# Mutating a nanobody against the ribonuclease VapC

The target is VapC, a ribonuclease from Actinomycetes; the chain shown may be a single domain of it. The binding site consists mostly of helices, with some loop residues and a little strand, and it mixes hydrophobic side chains with polar and charged ones.

Target sequence: MIALDASVLIAVLRSADPHHDAALGVFERDDEFVAHTLTLAEVLTGAVRTGQDQELVDLFTRLGIQELGRLENEALRLARLRAETPLKLPDCCVLLAAESQLAALATFDARLAATAAGRGVSVIGG

Starting nanobody, 112 residues: EVQLVESGGGLVQAGGSLRLSCVASGITVKSHVMAWYRQPPGNERDWVATILAGFIAYADSVKGRFTVSRDNAKNTLYLQMNSLEPEDTATYYCWDYTNNIWGQGTLVTVSS

Folding the sequences together gives this model.
Amino acid sequence: MIALDASVLIAVLRSADPHHDAALGVFERDDEFVAHTLTLAEVLTGAVRTGQDQELVDLFTRLGIQELGRLENEALRLARLRAETPLKLPDCCVLLAAESQLAALATFDARLAATAAGRGVSVIGG
Amino acid sequence: EVQLVESGGGLVQAGGSLRLSCVASGITVKSHVMAWYRQPPGNERDWVATILAGFIAYADSVKGRFTVSRDNAKNTLYLQMNSLEPEDTATYYCWDYTNNIWGQGTLVTVSS
């Protein structure tokens, strides 16, 4: 199982993104994908502005990206990640998804990658 | 500039087969989120299939009958349509989600 950061989802959707080919590689893996609700909302914001929001929602479903709903004690768990790491809350949501699902974490954000690795999470992308 | 040109539409009897092509220029279809849509006469566009890298998804109504494929050397996306039914009658569109570009469409008519 692979927990997805917004940077990976954005990169795969934009052919001009410097990480586009690496993002394609993440989705070529024979694995399951999960993303936190806030991560999906972050990516969907751009699609809403361009009028492609329903198409992108449909794509997430077709890719088998599971939306990770509310977790037990989620507010407290996010607060602990935010207080104990240099991450802002959106990245804390990605890390929480990876830790709670015992998943690898896919990201192109160096701070998130380093933080996840320091916490024993397998990182894809880096 | 990005252009998508569909071809291969026509009149076919129920139970028959057609192969649609979408030739792309200005993009590399391998790298893009590409899709097939269809618009039945007097109706809205319906999703048919999506391809991203090695992943392909189909609408329930076409699963097992339609197959998407890609020829990277020809920069072409294909839709193989088998066991056609009159309700498959529509204008079929190729779509590049990545750039939000549509082709002009190709008409498929399935007669009973």
């Amino acid at each position: 199982m692979i927990a997805l950061d917004a940077s990976v989802l954005i990169a795969v959707l934009r052919s001009a993104d410097p990480h586009h080919d690496a993002a394609l590689g993440v989705f070529e893996r024979d694995d399951e994908f999960v993303a936190h609700t806030l991560t999906l909302a972050e990516v969907l914001t751009g699609a809403v502005r361009t009028g492609q929001d329903q198409e992108l929602v449909d794509l997430f479903t077709r890719l088998g990206i599971q939306e990770l709903g509310r977790l037990e004690n989620e507010a407290l768990r996010l607060a602990r990640l935010r207080a104990e790491t240099p991450l802002k809350l959106p990245d804390c949501c990605v890390l929480l998804a990876a830790e709670s699902q015992l998943a690898a974490l896919a990201t192109f954000d160096a701070r998130l990658a380093a933080t996840a690795a320091g916490r024993g999470v397998s990182v894809i992308g880096g | 500039e990005v252009q998508l040109v569909e071809s291969g539409g026509g009149l076919v009897q129920a139970g028959g087969s057609l192969r649609l092509s979408c030739v792309a220029s200005g993009i590399t279809v391998k790298s893009h989120v590409m899709a097939w849509y269809r618009q039945p006469p007097g109706n809205e566009r319906d999703w048919v299939a999506t391809i991203l890298a090695g992943f392909i998804a189909y609408a329930d109504s076409v699963k097992g009958r339609f197959t998407v494929s890609r020829d990277n050397a020809k920069n072409t996306l294909y839709l193989q349509m088998n066991s056609l039914e009159p309700e498959d009658t529509a204008t079929y569109y190729c779509w590049d989600y990545t750039n939000n570009i549509w082709g002009q469409g190709t008409l498929v008519t399935v007669s009973s």

Numbering runs sequentially along each chain, without an antibody scheme. All structures and binding outcomes here are computed predictions, not measurements.

In the starting model, the nanobody's CDR1 loop meets target S15, H20 and L59. CDR2 lies against target V12, L24, E28, R62 and L63, and CDR3 against target L13, Q52, E55 and L56. Each round makes one mutation in the incumbent, the best nanobody so far, and compares the two.

## Round 1: N100→F

Does the N100→F variant gain or lose affinity for the target? It is predicted to lose affinity, so the starting design stays.

In CDR3, N100 rests against target Q52. With phenylalanine there, the complex cannot be modelled reliably. A large aromatic ring may be awkward beside this polar residue, but there are no trustworthy contacts to confirm that.

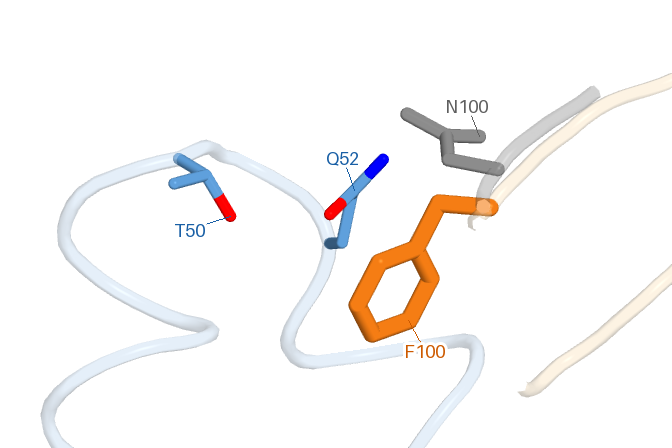
N100→F beside target T50 and Q52, with the old side chain in gray, the new one in orange and target residues in blue. In every panel, a dashed line is a polar contact in that particular model; a bond that most other predictions lack is treated as absent in the text.

## Round 2: A53→K

How would A53→K change the interaction with the target? It is expected to weaken it.

A53, in CDR2, sits against target L24 and E28. Lysine could in principle pair with the glutamate, yet the variant finds no dependable binding position. One inference is that its long side chain does not fit where alanine's methyl group does.

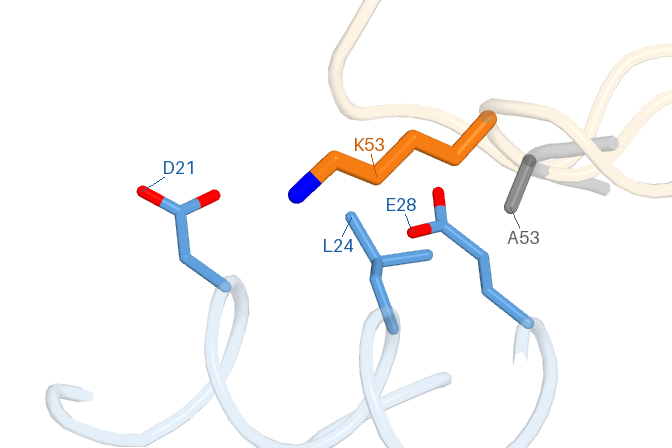
A53→K with target D21, L24 and E28.

## Round 3: F55→P

Would the F55→P variant bind more weakly than the incumbent, or more strongly? More strongly, by prediction, and it becomes the incumbent.

F55, in CDR2, leans on target R62 and L63, whereas proline makes no lasting contact. The gains lie elsewhere: nanobody L52 reaches target L24, I56 reaches target L63, and Y97 reaches target L59, although A57 leaves target R62. Removing the bulky ring may let the nanobody settle differently.

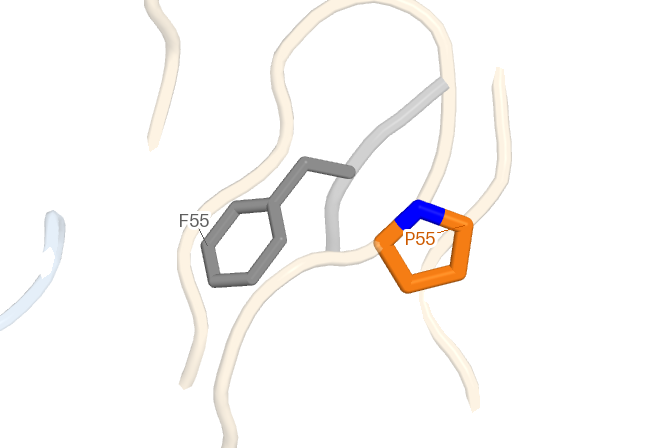
F55→P, with the old binder laid onto the new pose and no target residue close enough to draw.

## Round 4: P55→Q

Does P55→Q raise or lower affinity? It raises predicted affinity by a large margin and is carried forward.

Where proline offers no stable contact, glutamine hydrogen-bonds to the backbone of target F27 and R29 and lies against target F27 and F33. Its neighbors join in: nanobody A53 gains contact with target L24 and F27, and G54 forms a backbone-to-backbone hydrogen bond with target F27.

Nanobody H32 gives up its hydrogen bond to target S15, and the recent contacts of L52 with target L24 and I56 with target L63 disappear. Glutamine's amide can both donate and accept hydrogen bonds, which probably helps anchor CDR2 to this stretch of backbone.

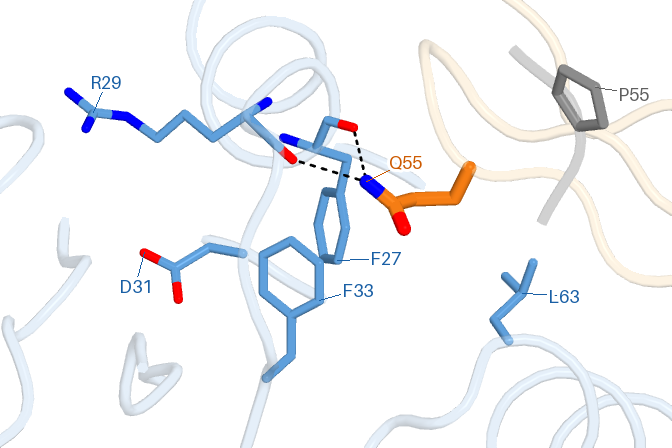
P55→Q with target F27, R29, D31, F33 and L63, the old binder laid onto the new pose.

## Round 5: K30→R

What would K30→R do to the interaction? It likely leaves modelled binding unchanged, so K30 stays.

K30, in CDR1, only grazes target L24, while arginine forms a salt bridge with target E28. Charge pairs at an interface's edge compete with water and restrict flexible side chains, which may explain why this one brings no clear benefit.

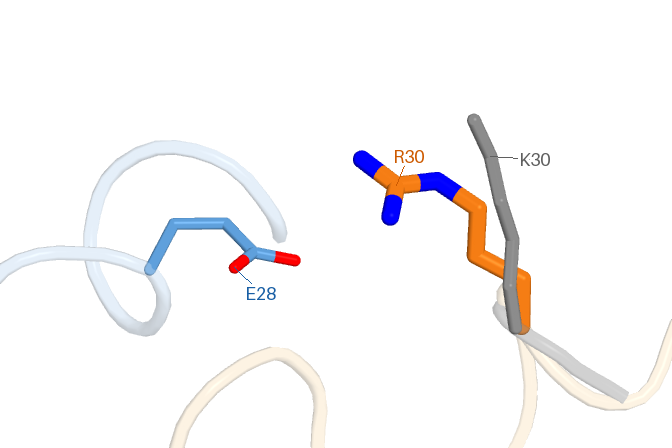
K30→R with target E28.

## Round 6: A53→G

Would the A53→G variant bind more weakly than the incumbent, or more strongly? More weakly, the prediction says.

A53 now nestles against target L24, F27 and E28, and glycine hardly reaches any of them. The methyl group appears to fill a small space usefully. Removing it may also make the loop more flexible.

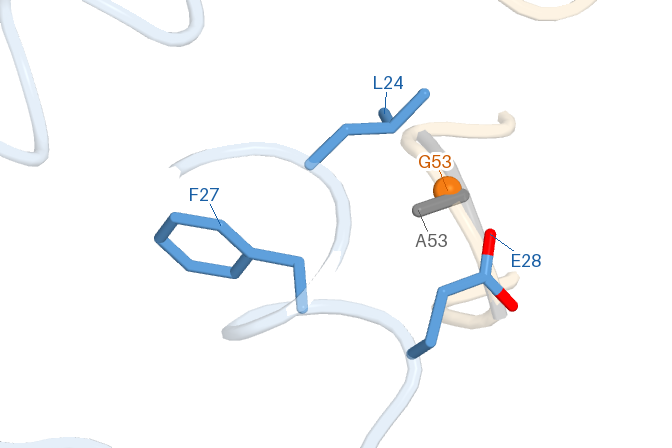
A53→G with target L24, F27 and E28.

## Round 7: T98→P

Does the T98→P variant gain or lose affinity? Neither: computed affinity is about the same, and the incumbent stands.

T98, in CDR3, brushes target L13 and S15, and proline just as lightly brushes target L13 and Q52. Nanobody S31 picks up contact with target H20. Neither residue at 98 engages the target firmly, which fits the lack of change.

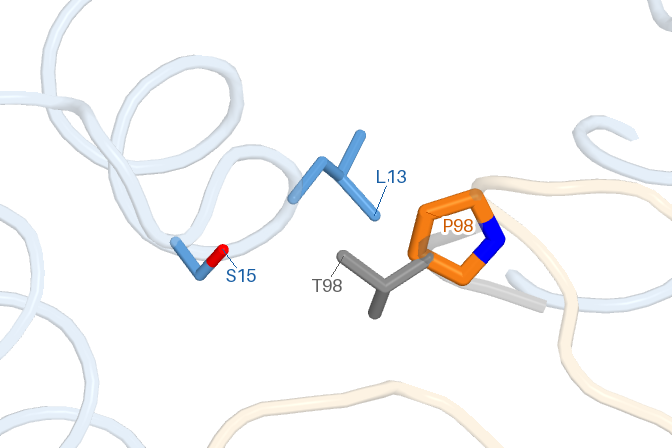
T98→P with target L13 and S15.

## Round 8: Y97→V

How would Y97→V affect the interaction? It is predicted to weaken it.

The CDR3 tyrosine spreads across target L13, E55, L56 and L59, while valine keeps no consistent contact. Valine is hydrophobic too, but it seems too short to cover the leucine-rich patch that the aromatic ring reaches.

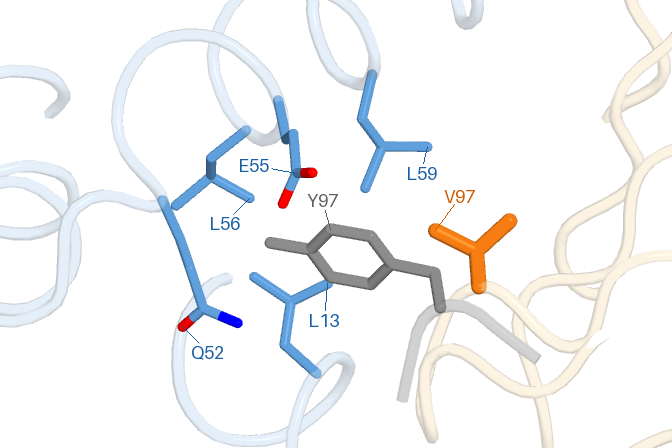
Y97→V with target L13, Q52, E55, L56 and L59.

## Round 9: N100→L

Would the N100→L variant bind more weakly than the incumbent, or more strongly? Probably neither: the two are roughly equal in the models, and N100 stays.

Leucine touches target Q52 just as asparagine does, while nanobody W95 loses contact with target E55. Together with the phenylalanine result, this suggests that the position accepts a medium-sized residue and gains little from hydrophobicity.

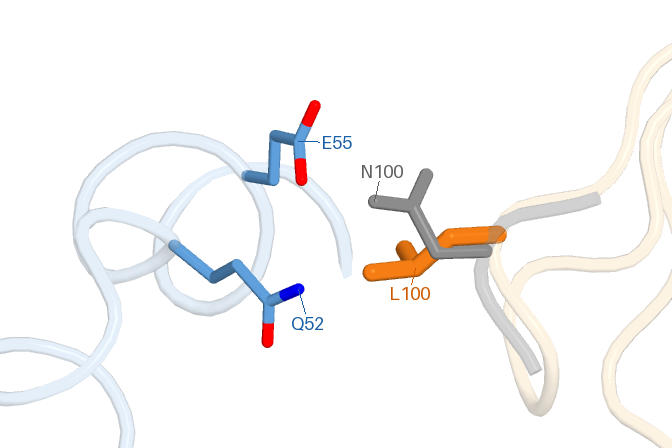
N100→L with target Q52 and E55.

## Round 10: A57→D

Does A57→D raise or lower affinity? It lowers predicted affinity sharply.

A57, in CDR2, lies against target R62. Aspartate keeps that contact without forming a salt bridge, and nanobody W95 slips off target E55. These changes hardly explain so large a drop. The spot may be too confined for a bigger side chain, especially one whose charge goes unpaired.

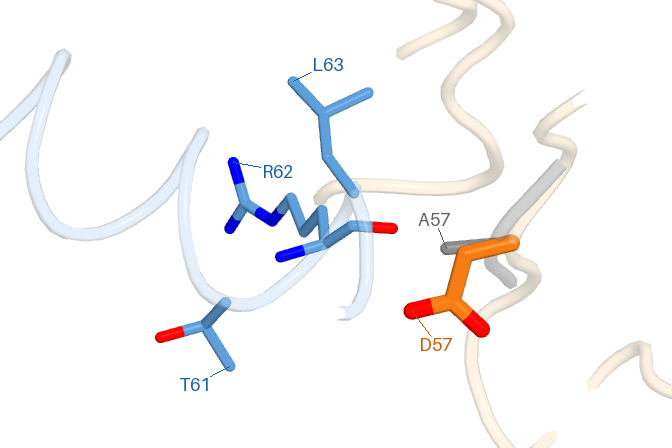
A57→D with target T61, R62 and L63.

## Round 11: S31→I

How would S31→I change the interaction? Predicted binding hardly moves, and serine is retained.

S31, in CDR1, has a backbone hydrogen bond with target H20, whereas isoleucine makes no persistent contact. Nanobody H32 gains target L24, but V33 loses target L59 and A53 loses target E28. The interface seems to absorb this reshuffling, so the bond to target H20 is probably dispensable.

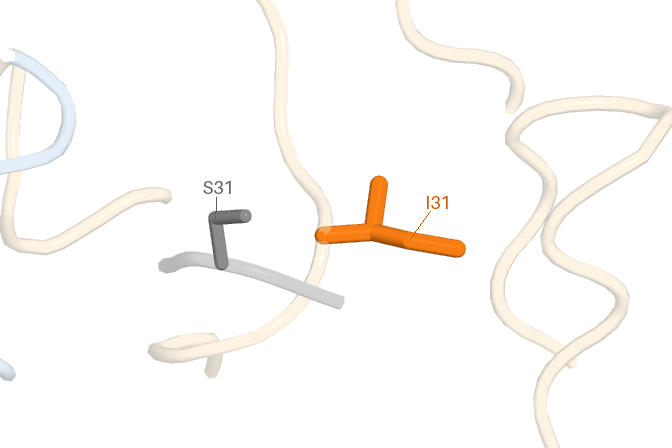
S31→I, with the old binder laid onto the new pose and no target residue near enough to draw.

## Round 12: A57→I

Would the A57→I variant bind more weakly than the incumbent, or more strongly? Far more weakly, by prediction.

Isoleucine keeps alanine's contact with target R62 and adds target L63, and nanobody H32 regains its hydrogen bond to target S15. However, nanobody A53, G54 and Q55 all lose contacts with target F27, including the backbone bond from G54. The extra bulk probably levers CDR2 away from its anchor. Since aspartate also costs heavily, size looks like the shared problem.

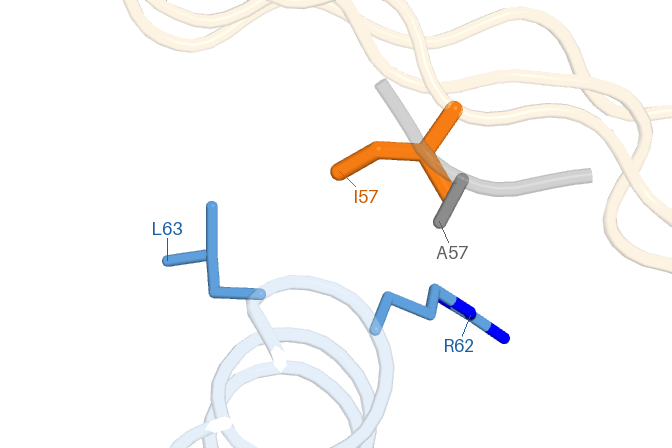
A57→I with target R62 and L63.

## Round 13: A53→V

Does the A53→V variant gain or lose affinity? It is computed to lose a great deal.

Valine touches the same target residues as alanine: L24, F27 and E28. Next door, though, nanobody G54 loses its backbone hydrogen bonds to target F27 and E28. The branched side chain likely holds the loop too far out for those bonds to form.

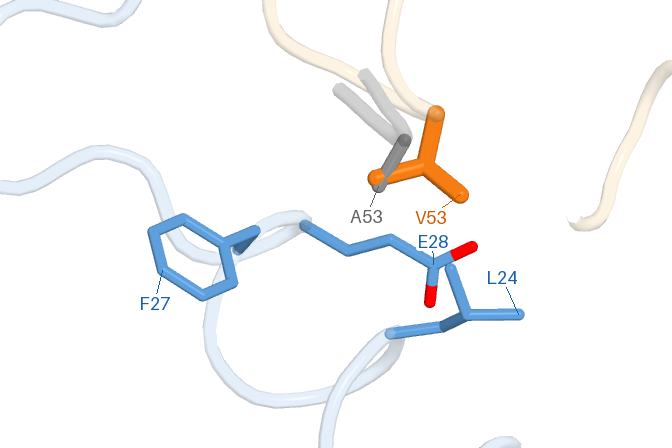
A53→V with target L24, F27 and E28.

## Round 14: A53→Y

What would A53→Y do to the interaction? It is expected to weaken it greatly.

Alanine's fit against target L24, F27 and E28 gives way to a complex that cannot be placed with confidence. Crowding is a plausible cause, since tyrosine is much larger even than valine.

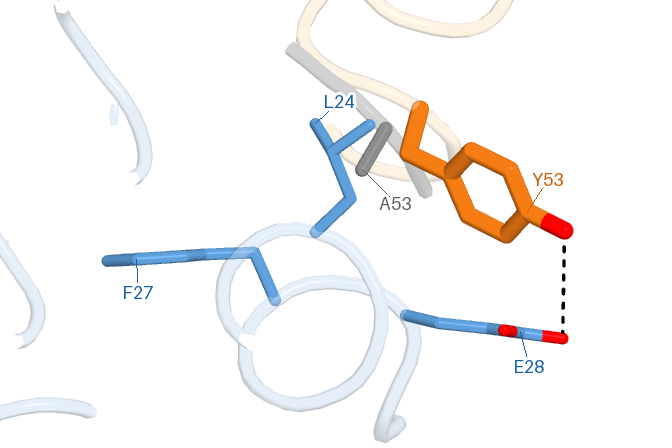
A53→Y with target L24, F27 and E28.

## Round 15: G54→D

Would the G54→D variant bind more weakly than the incumbent, or more strongly? More weakly, according to the models.

G54, in CDR2, uses its backbone to hydrogen-bond with target F27 and E28. Aspartate loses those bonds and merely rests against target E28, bringing like charges together. Glycine may also allow a close approach or a backbone shape that aspartate resists; this mutation cannot separate these causes.

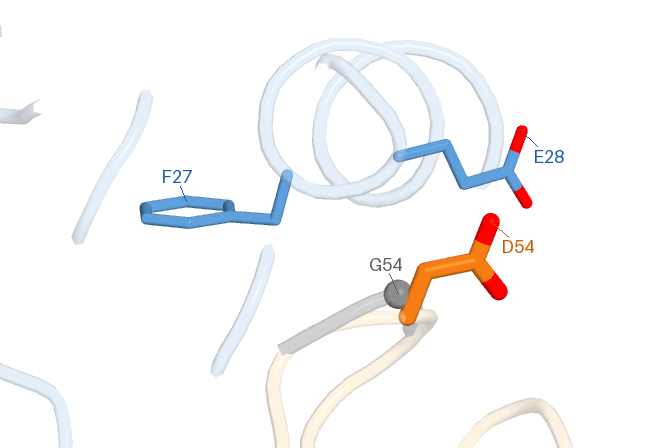
G54→D with target F27 and E28.

## Round 16: L52→Y

Does L52→Y raise or lower affinity? It lowers predicted affinity by a wide margin.

L52, in CDR2, sits among target V12, F27 and L63, a hydrophobic cluster well suited to leucine. With tyrosine, no credible arrangement of the complex emerges. The longer, rigid ring and its polar hydroxyl may not fit there.

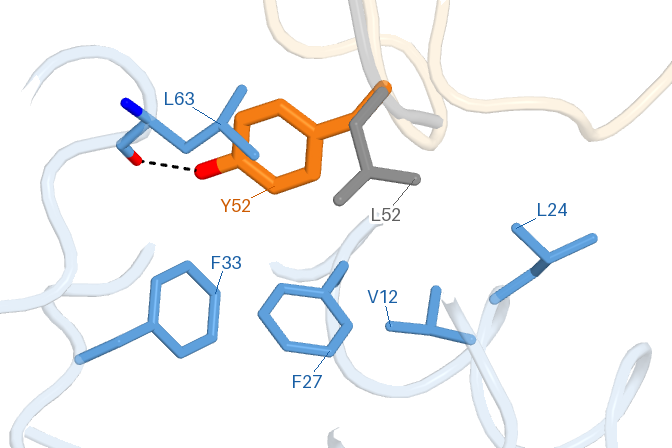
L52→Y with target V12, L24, F27, F33 and L63.

## Round 17: T98→E

How would T98→E change the interaction? It is predicted to strengthen it, and this variant becomes the incumbent.

Threonine only skims target L13 and S15. Glutamate lies along target R14 and S15 and hydrogen-bonds to both the backbone and the side chain of that serine. Its length apparently brings an acceptor to a loop that threonine and proline leave largely unused. Despite the nearby arginine, no salt bridge appears.

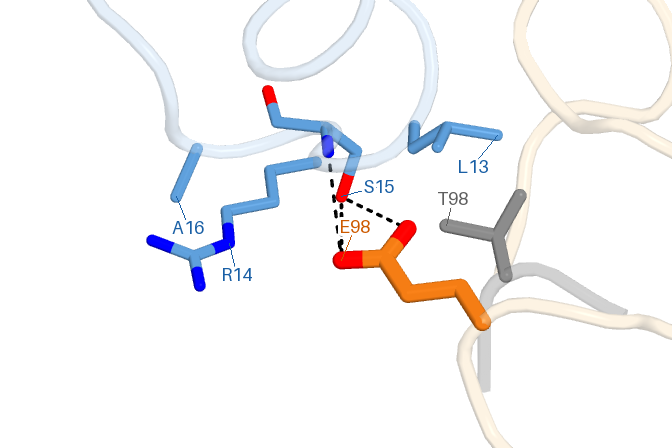
T98→E with target L13, R14, S15 and A16.

## Round 18: A53→N

Would the A53→N variant bind more weakly than the incumbent, or more strongly? More weakly, by prediction, so alanine stays.

Asparagine hydrogen-bonds to the backbone of target L24 and still touches target F27. It gives up alanine's snug contact with target L24 and E28, however, and nanobody G54 loses its backbone bond to target E28. The new bond apparently cannot offset a poorer fit.

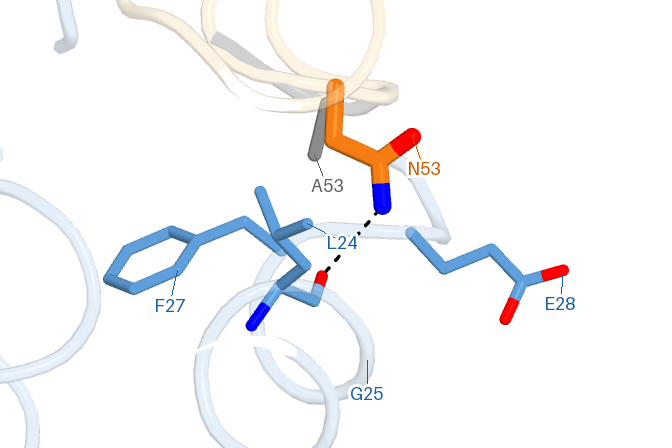
A53→N with target L24, G25, F27 and E28.

## The resulting design

The best design overall carries F55→Q + T98→E, with the glutamine reached by way of proline. Its modelled interface is confident, and its predicted binding is far stronger than that of the starting nanobody.

Final sequence: EVQLVESGGGLVQAGGSLRLSCVASGITVKSHVMAWYRQPPGNERDWVATILAGQIAYADSVKGRFTVSRDNAKNTLYLQMNSLEPEDTATYYCWDYENNIWGQGTLVTVSS

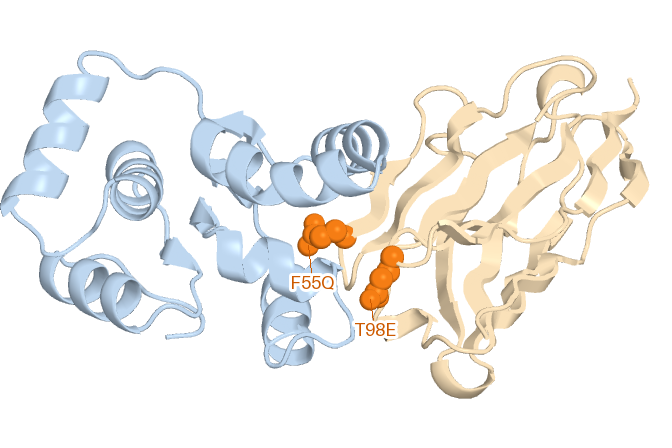
The whole final complex, with the target in pale blue, the binder in pale orange and side chains that differ from the start as orange spheres.

## What this target wants from a binder

The predictions favor a CDR2 that fits closely against target F27 and its neighbors. On the nanobody, that means leucine at 52 for the hydrophobic cluster, alanine at 53, glycine at 54 for backbone hydrogen bonds, and glutamine at 55 to bond with the backbone of target F27 and R29. Position 57, beside target R62 and L63, does best as a small alanine.

In CDR3, they favor a broad aromatic side chain at 97, covering target L13, L56 and L59, and a long hydrogen-bond acceptor at 98, reaching target S15. Nanobody positions 30, 31 and 100 offer no predicted gain from the mutations tried.

The models argue against added bulk at nanobody positions 52, 53 and 57, aspartate at 54, phenylalanine at 100, and trimming 53 or 97. Above all, they disfavor disturbing the backbone hydrogen bonds of CDR2, even in exchange for a new contact nearby.